# Redesigning a minibinder against a histidine kinase/HSP90-like ATPase domain

The target is a histidine kinase/HSP90-like ATPase domain-containing protein from Streptosporangiaceae.

Target sequence: MTGISDRHWPITTDLGALRGHVYSHAAMAGLSGERLDNLLIAANEAAINVLEHGGGYGTLSMRRDGSFLTVEVADNVGKLSPQDALRSRPATGASRGFGLWLMGELCDQVDIHQDGGGSRVCLSMRLNGP

Starting binder, the first template: MRLLSFSELKKKYGAFLIADALWRLYQEIYEEAEKGEDEDEDESDEVIEARILVRLQEILEEMAEEEAR

Folding the sequences together gives this model.
Amino acid sequence: MTGISDRHWPITTDLGALRGHVYSHAAMAGLSGERLDNLLIAANEAAINVLEHGGGYGTLSMRRDGSFLTVEVADNVGKLSPQDALRSRPATGASRGFGLWLMGELCDQVDIHQDGGGSRVCLSMRLNGP
Amino acid sequence: MRLLSFSELKKKYGAFLIADALWRLYQEIYEEAEKGEDEDEDESDEVIEARILVRLQEILEEMAEEEAR
Repeated sequence: MTGISDRHWPITTDLGALRGHVYSHAAMAGLSGERLDNLLIAANEAAINVLEHGGGYGTLSMRRDGSFLTVEVADNVGKLSPQDALRSRPATGASRGFGLWLMGELCDQVDIHQDGGGSRVCLSMRLNGP
Repeated sequence: MRLLSFSELKKKYGAFLIADALWRLYQEIYEEAEKGEDEDEDESDEVIEARILVRLQEILEEMAEEEAR
């Protein structure tokens, strides 16, 4: 049996399809309303970052970690560092910083990890239900 | 045109249209930077954010006009 647990997708310029996947799986996990909308926008920003700054190749995956739903966006370039997720001030002066700032405003938690020659942006939303 | 906050834009247009508009916006910004026409380095983060939000609203209004045709 497949379907619900199959939560990995390649990042392509068809961002609409990617958003549909995020919407469906986040809704099934119990996210709704503005919080679902926020996660969808944040995932879109992370995917754009891969397309524009992360070499154009990446994957989006989703997982549930206890009380959190996490969207993970991975590239194969590794330019994003953990420091970029630690926003101590408003978005940077470059247009690229606006997207990262927006992710931090929309999600409960944003983490960035560098490994394997790439970066992974993790967007986490606390789930309200059981 | 009256400027709306990001929260107001989400309410008016919905998350899917916002996401499409952001994609268009970043394509414009990337193209400007490639040409060396981007002069934003001297401006504060607040000014840059305000310009981005204004442009986002303009794109959303253009997209809504396109849909009305």

No binding measurements inform this document; the structures and every effect described are computed predictions.

## 1. Ile48→Thr

Ile48 sits on the binder's third helix, where it packs against target Gly93. The substitution exchanges a greasy branched side chain for a smaller, partly polar one.

The Ile48→Thr substitution is predicted to be neutral with respect to affinity for the target, so the template keeps Ile48. Thr48 rests on the neighboring target residue Ala94 instead. One small contact replaces another, which probably explains why so little changes.

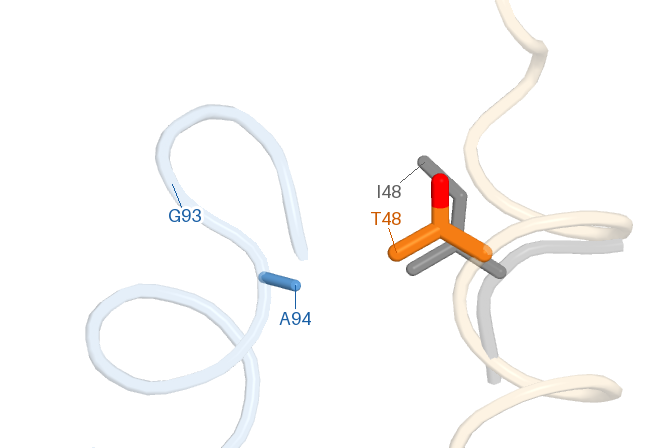
Close-up of Ile48→Thr, with the old side chain in gray, the new one in orange and target residues Gly93 and Ala94 in blue. Throughout, dashed lines are the polar contacts of just the one model drawn; the text follows the consensus of the predictions, so the two can differ.

## 2. Leu17→Gln

Leu17 lies on the second helix and has no lasting contact with the target. Glutamine is similar in length but polar.

The likely effect of Leu17→Gln is that predicted binding gets stronger, and Gln17 enters the template. The new side chain does not settle against the target either. The one added contact is next door, where binder Phe16 now also packs on target Arg19. That is a thin basis for the gain, and the contacts leave it largely unexplained.

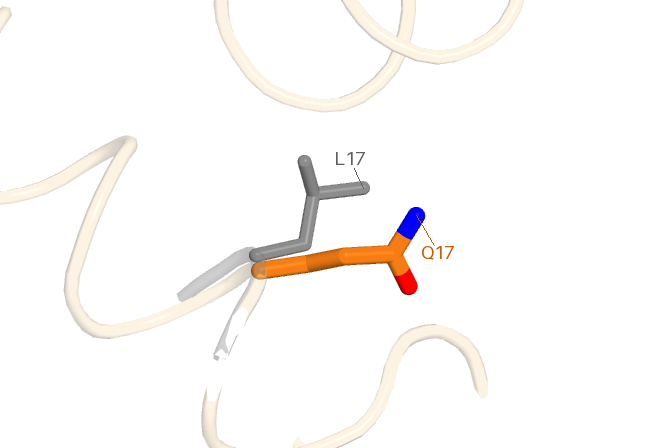
Close-up of Leu17→Gln, where no target residue is close enough to be drawn.

## 3. Asp20→Pro

Asp20, on the second helix, forms a salt bridge with target Arg19. Proline has no charge and cannot supply the usual backbone hydrogen bond within a helix.

Binding-wise, the Asp20→Pro variant is predicted to be impaired, and Asp20 stays. Pro20 makes only slight contact with Arg19, and Phe16 loses its packing there too. New contacts from Ala15 to target Leu40 and from Asp45 to target Arg89 do not make up for this. Loss of the charge pairing is the likeliest reason, though strain in the helix may contribute.

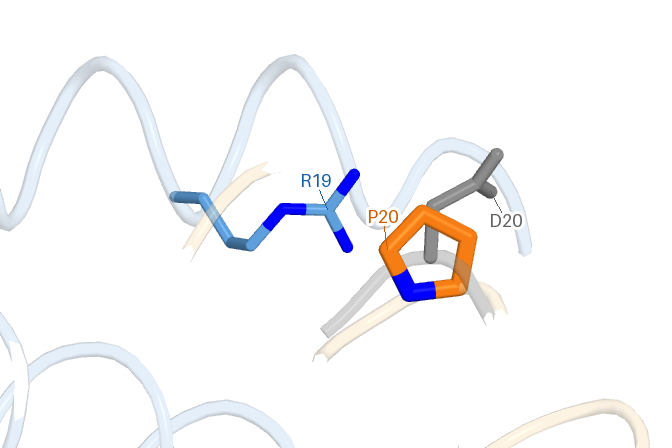
Close-up of Asp20→Pro beside target residue Arg19.

## 4. Ala15→Asn and Ala19→Trp

Both alanines belong to the second helix. Ala15 packs on target Asp37 and Ile41. Ala19 packs on target Arg19 and Asn44, and its backbone hydrogen-bonds to both. This variant puts a polar side chain at the first position and a very large aromatic one at the second.

Variant Ala15→Asn, Ala19→Trp is predicted to behave as a severely compromised binder, so both alanines remain. Neither new side chain can be placed reliably, so its contacts cannot be read. Bulk is a plausible culprit, since both alanines sit close against the target, but the pair does not show which change does the harm.

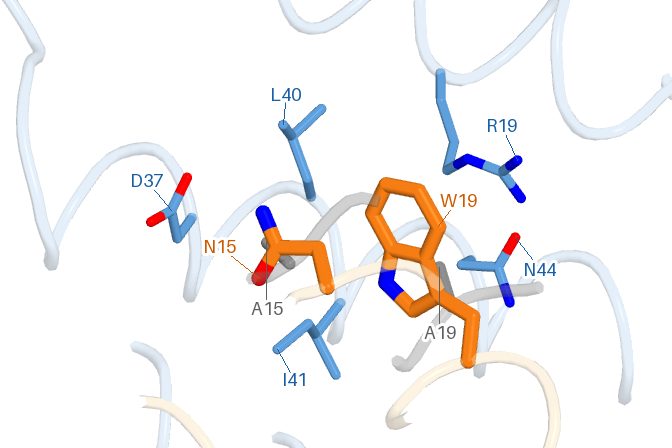
Close-up of Ala19→Trp and Ala15→Asn, with target residues Arg19, Asp37, Leu40, Ile41 and Asn44.

## 5. Ala19→Gly

Here Ala19 changes alone, losing only its methyl group. In the template it packs on target Arg19 and Asn44 and makes backbone hydrogen bonds to both.

As long as Ala19→Gly is included, the binder is expected to underperform the template, which therefore retains Ala19. Gly19 keeps just the backbone hydrogen bond to Asn44. Additional contacts by Ala15, Leu22 and Asp45 do not compensate. The missing methyl group probably matters, both for packing and because glycine makes a helix more flexible.

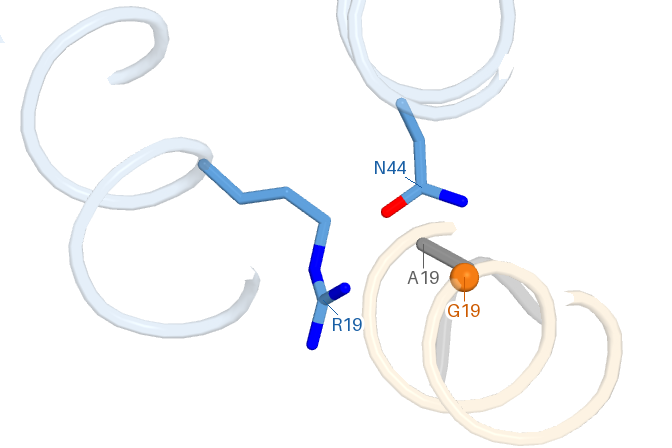
Close-up of Ala19→Gly, with target residues Arg19 and Asn44.

## 6. Tyr26→His

Tyr26, further along the second helix, hydrogen-bonds to target Glu45 and packs on Glu45 and Ile48. Histidine is a smaller aromatic residue that can carry a positive charge.

The Tyr26→His substitution is predicted to enhance affinity for the target, and His26 joins the template. It preserves all of the tyrosine's contacts, while Phe6 on the first helix gains packing on target Leu106. A ring that can become positively charged may simply suit the acidic Glu45 better.

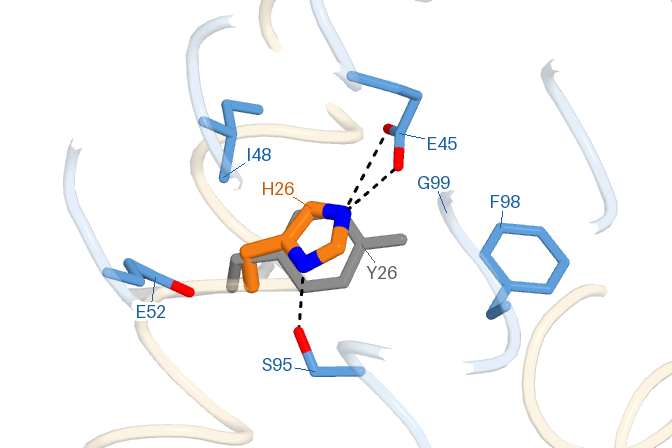
Close-up of Tyr26→His, with target residues Glu45, Ile48, Glu52, Ser95, Phe98 and Gly99.

## 7. Ala19→Glu and Glu41→Phe

Ala19 still packs on target Arg19 and Asn44, with backbone hydrogen bonds to both. Binder Glu41 is in a loop and has no steady target contact. The variant places an acid at the first position and a large aromatic residue at the second.

The likely effect of Ala19→Glu with Glu41→Phe is that predicted binding gets much weaker, and neither change is kept. Glu19 does form a salt bridge with target Arg19, and Phe41 packs on Gly93. However, the whole binder shifts: Phe6 loses target Ile41, and Phe16 loses Tyr23 and Leu40. The larger side chain at position 19 may force this movement, though Phe41 could share the blame.

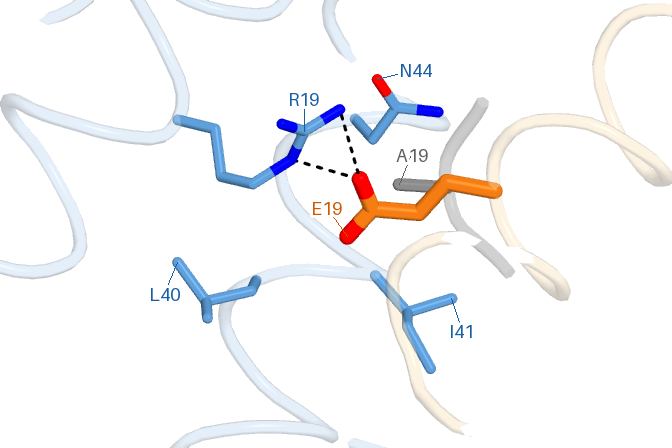
Close-up of Ala19→Glu, with target residues Arg19, Leu40, Ile41 and Asn44.

## 8. Ala19→Asp

This variant tests a shorter acid at position 19 by itself, replacing the same alanine contacts with target Arg19 and Asn44.

Binding-wise, the Ala19→Asp variant is predicted to be badly impaired, and Ala19 stays. Asp19 forms a salt bridge with target Arg19 and packs on Ile41 and Asn44, yet Phe16 loses its contact with Tyr23. Binder Asp20 already pairs with that arginine, so a second acid probably adds little to offset the cost of burying a charge in a tight spot.

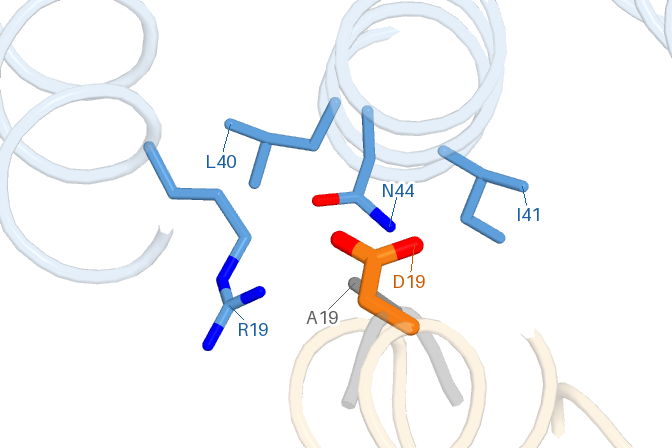
Close-up of Ala19→Asp, with target residues Arg19, Leu40, Ile41 and Asn44.

## 9. Ile29→Tyr and Asp45→Trp

Ile29, on the second helix, only grazes target Ser95. Asp45, on the third, has no steady contact in the current template. Both become large aromatic residues.

Variant Ile29→Tyr, Asp45→Trp is predicted to behave as a binder equivalent to the template, which is left unchanged. Tyr29 packs on Ser95, and Trp45 covers target Gly97, Phe98 and Trp101. Why this extra contact brings no predicted benefit is not clear from the structure.

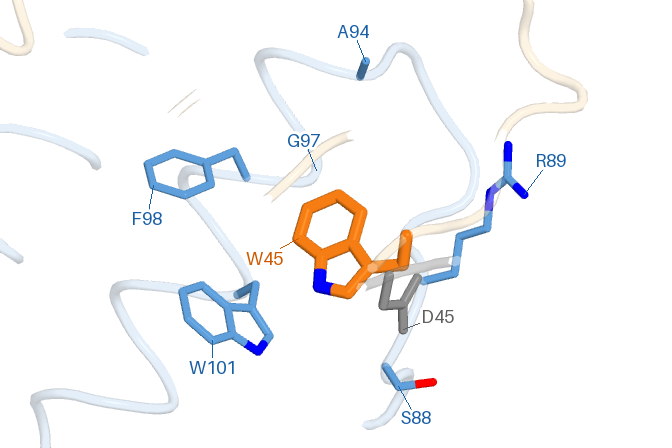
Close-up of Asp45→Trp, with target residues Ser88, Arg89, Ala94, Gly97, Phe98 and Trp101.

## 10. Lys10→Ser and Ala15→Lys

Lys10, on the first helix, forms a salt bridge with target Glu34, hydrogen-bonds to Asn38 and packs on Ile41. Ala15 packs on target Asp37 and Ile41. The variant removes a lysine from one position and introduces one at the other.

As long as Lys10→Ser and Ala15→Lys are included, the binder is expected to fall far behind the template, so both original residues stay. Neither replacement has a dependable position. Serine is too short and uncharged to replace the bond to Glu34, which probably accounts for part of the loss; the share due to Lys15 is unknown.

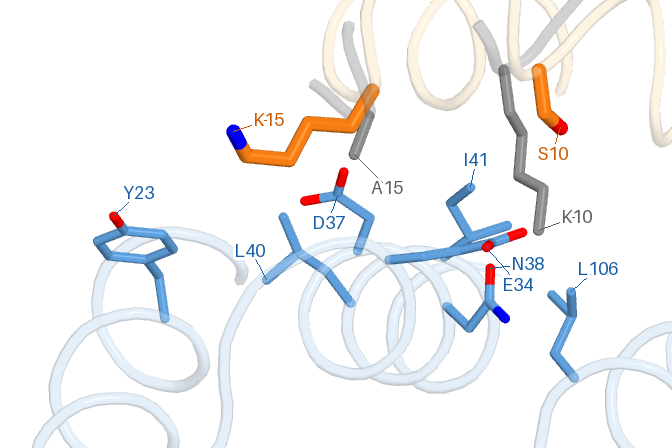
Close-up of Ala15→Lys and Lys10→Ser, with target residues Tyr23, Glu34, Asp37, Asn38, Leu40, Ile41 and Leu106.

## 11. Trp23→Phe and His26→Tyr

Trp23 is a broad contact on the second helix, packing on target Leu15, Ile48 and Glu52. His26 hydrogen-bonds to Glu45 and packs on it and Ile48. The variant trims the first ring and restores the original tyrosine at the second position.

The Trp23→Phe, His26→Tyr pair is predicted to reduce affinity for the target sharply, and the template keeps Trp23 and His26. Phe23 loses Glu52. Tyr26 actually gains contacts with Phe98 and Gly99, but elsewhere Phe6 loses Leu106. The smaller ring at position 23 likely fills less of the surface, although the two effects cannot be separated.

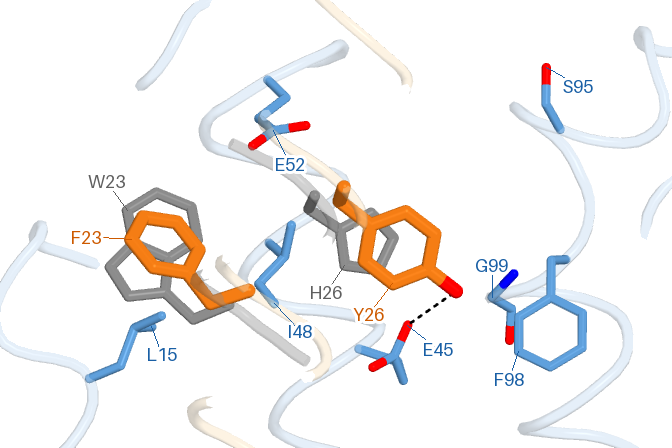
Close-up of His26→Tyr and Trp23→Phe, with target residues Leu15, Glu45, Ile48, Glu52, Ser95, Phe98 and Gly99.

## 12. Ile29→Leu and Glu49→Arg

Ile29 still only grazes target Ser95. Glu49, on the third helix, packs on target Trp101. One substitution reshapes a hydrophobic side chain; the other reverses a charge.

The likely effect of Ile29→Leu with Glu49→Arg is that predicted binding gets stronger, and both enter the template. Leu29 packs properly on Ser95, and Arg49 reaches Phe98 as well as Trp101. A long, positively charged side chain can stack well on aromatic rings, which may help, but the credit cannot be divided between the two.

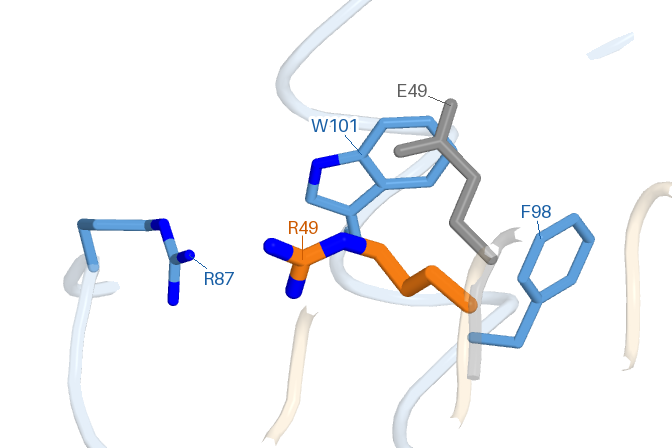
Close-up of Glu49→Arg, with target residues Arg87, Phe98 and Trp101.

## 13. Ala15→Ile and Arg49→Met

Ala15 packs on target Asp37 and Ile41, and Arg49 on Phe98 and Trp101. Both positions receive uncharged, hydrophobic side chains.

Binding-wise, the Ala15→Ile, Arg49→Met variant is predicted to be impaired, and neither change is adopted. Ile15 adds target Leu40 to its contacts, but Phe6 and Lys10 both lose Ile41. Met49 gives up Trp101 for Pro90. Extra bulk at position 15 may be crowding its neighbors, though the loss of Arg49 could matter equally.

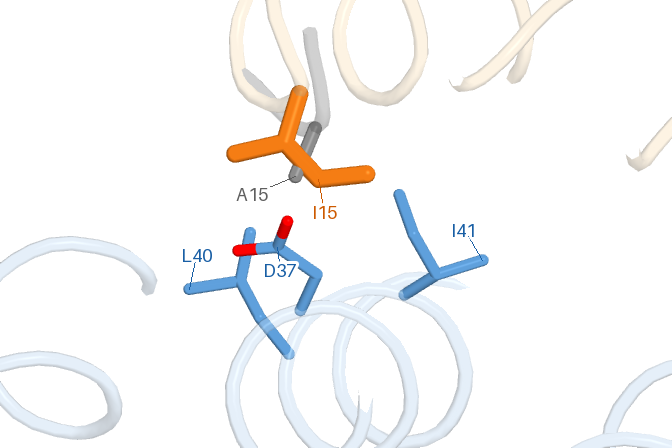
Close-up of Ala15→Ile, with target residues Asp37, Leu40 and Ile41.

## 14. Phe16→Asn

Phe16, on the second helix, packs on target Arg19, Tyr23 and Leu40. Asparagine is much smaller and polar.

Variant Phe16→Asn is predicted to behave as a binder equivalent to the template, which retains Phe16. Asn16 hydrogen-bonds to Arg19 but gives up the packing on Tyr23 and Leu40. The new polar contact may roughly offset the lost hydrophobic ones.

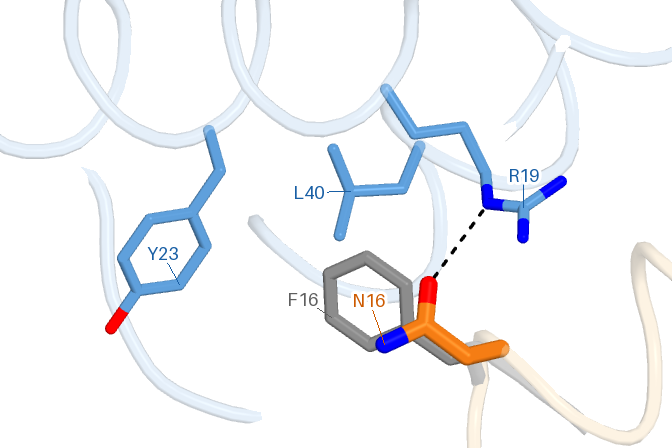
Close-up of Phe16→Asn, with target residues Arg19, Tyr23 and Leu40.

## 15. Ile52→Leu

Ile52, on the third helix, packs on target Ala94 and Phe98. Leucine is an isomer of the same size and greasiness.

As long as Ile52→Leu is included, the binder is expected to track the template closely, and Ile52 remains. Leu52 touches the same two residues, while Gln27 loses a backbone hydrogen bond to target Glu52. Such similar side chains would be expected to serve about equally well.

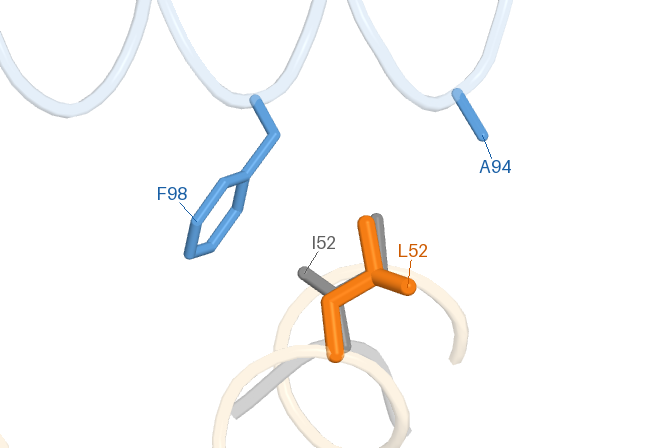
Close-up of Ile52→Leu, with target residues Ala94 and Phe98.

## 16. Phe16→Asn and Gln27→Arg

Phe16 again gives up its place on Arg19, Tyr23 and Leu40, now alongside a change at Gln27, whose backbone hydrogen-bonds to target Glu52.

The paired Phe16→Asn, Gln27→Arg substitution is predicted to be neutral with respect to affinity for the target, so the template stands. Asn16 hydrogen-bonds to Arg19 as before, and Arg27 forms a salt bridge with Glu52. That bridge brings no visible gain, perhaps because it lies at an exposed edge where water weakens charge pairing.

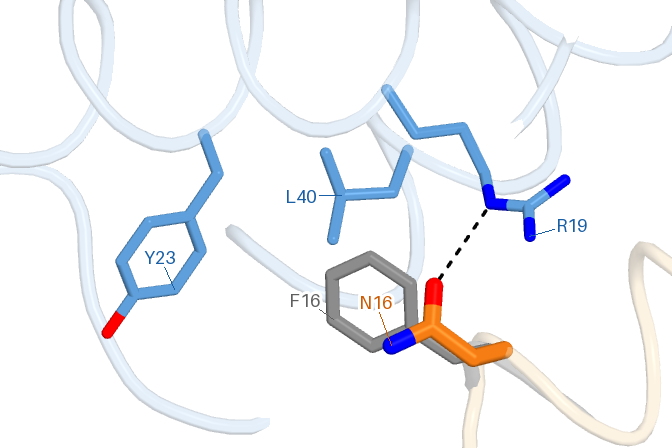
Close-up of Phe16→Asn, with target residues Arg19, Tyr23 and Leu40.

## 17. Phe16→Gln

Glutamine, one carbon longer than asparagine, now replaces Phe16 and its packing on Arg19, Tyr23 and Leu40.

The likely effect of Phe16→Gln is that predicted binding gets neither stronger nor weaker, and Phe16 stays. Gln16 also hydrogen-bonds to target Arg19 and loses the other two contacts, so the same trade of packing for polarity probably applies.

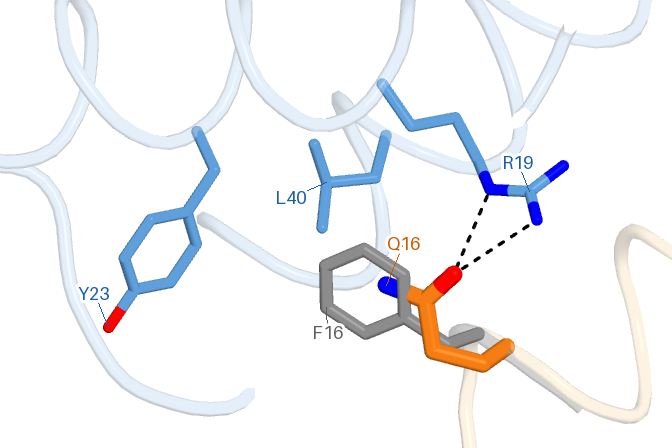
Close-up of Phe16→Gln, with target residues Arg19, Tyr23 and Leu40.

## The final design and what this target wants

The best design carries Leu17→Gln, Tyr26→His, Ile29→Leu and Glu49→Arg, and is predicted to bind far more strongly than the starting binder.

Final binder: MRLLSFSELKKKYGAFQIADALWRLHQELYEEAEKGEDEDEDESDEVIRARILVRLQEILEEMAEEEAR

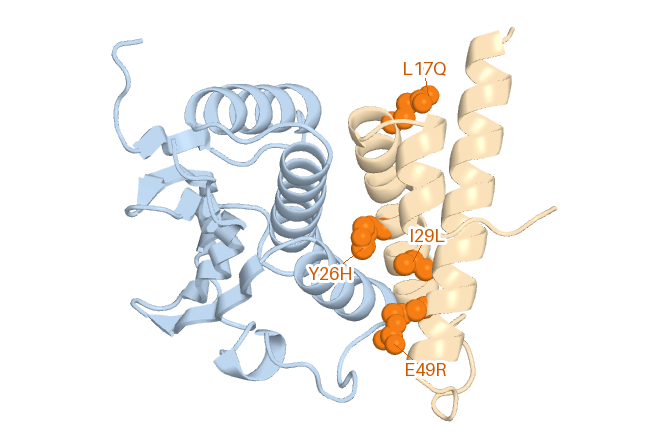
The whole final complex, with the target in pale blue, the binder in pale orange and the side chains that differ from the start shown as orange spheres.

The predictions favor a second helix that lies close against the target. Position 19 carries the clearest lesson: alanine is preferred. Glycine is worse and aspartate far worse, even with a new salt bridge, and the paired variants with tryptophan and glutamate also fail badly. Position 15 seems to want alanine too, but asparagine, lysine and isoleucine were each tried only alongside another change.

Charge helps where it meets an opposite partner. Asp20 facing target Arg19 is worth keeping, and proline should be avoided there. Lys10 facing Glu34 looks valuable, though its removal was never tested alone. At position 26, histidine is favored over tyrosine beside Glu45.

Broad side chains suit the more open, greasy surfaces. Trp23 appears to be a good fit against Leu15, Ile48, Leu51 and Glu52, with the caveat that its replacement came with another change. Leu29 on Ser95 and Arg49 on Phe98 and Trp101 are favored as a pair.

Other positions are forgiving. Position 16 accepts phenylalanine, asparagine or glutamine, position 52 isoleucine or leucine, and position 48 isoleucine or threonine. Gln17 is favored without touching the target, a reminder that contacts alone do not explain every prediction. Nor do added contacts guarantee a gain, as the aromatic residues at positions 29 and 45 show.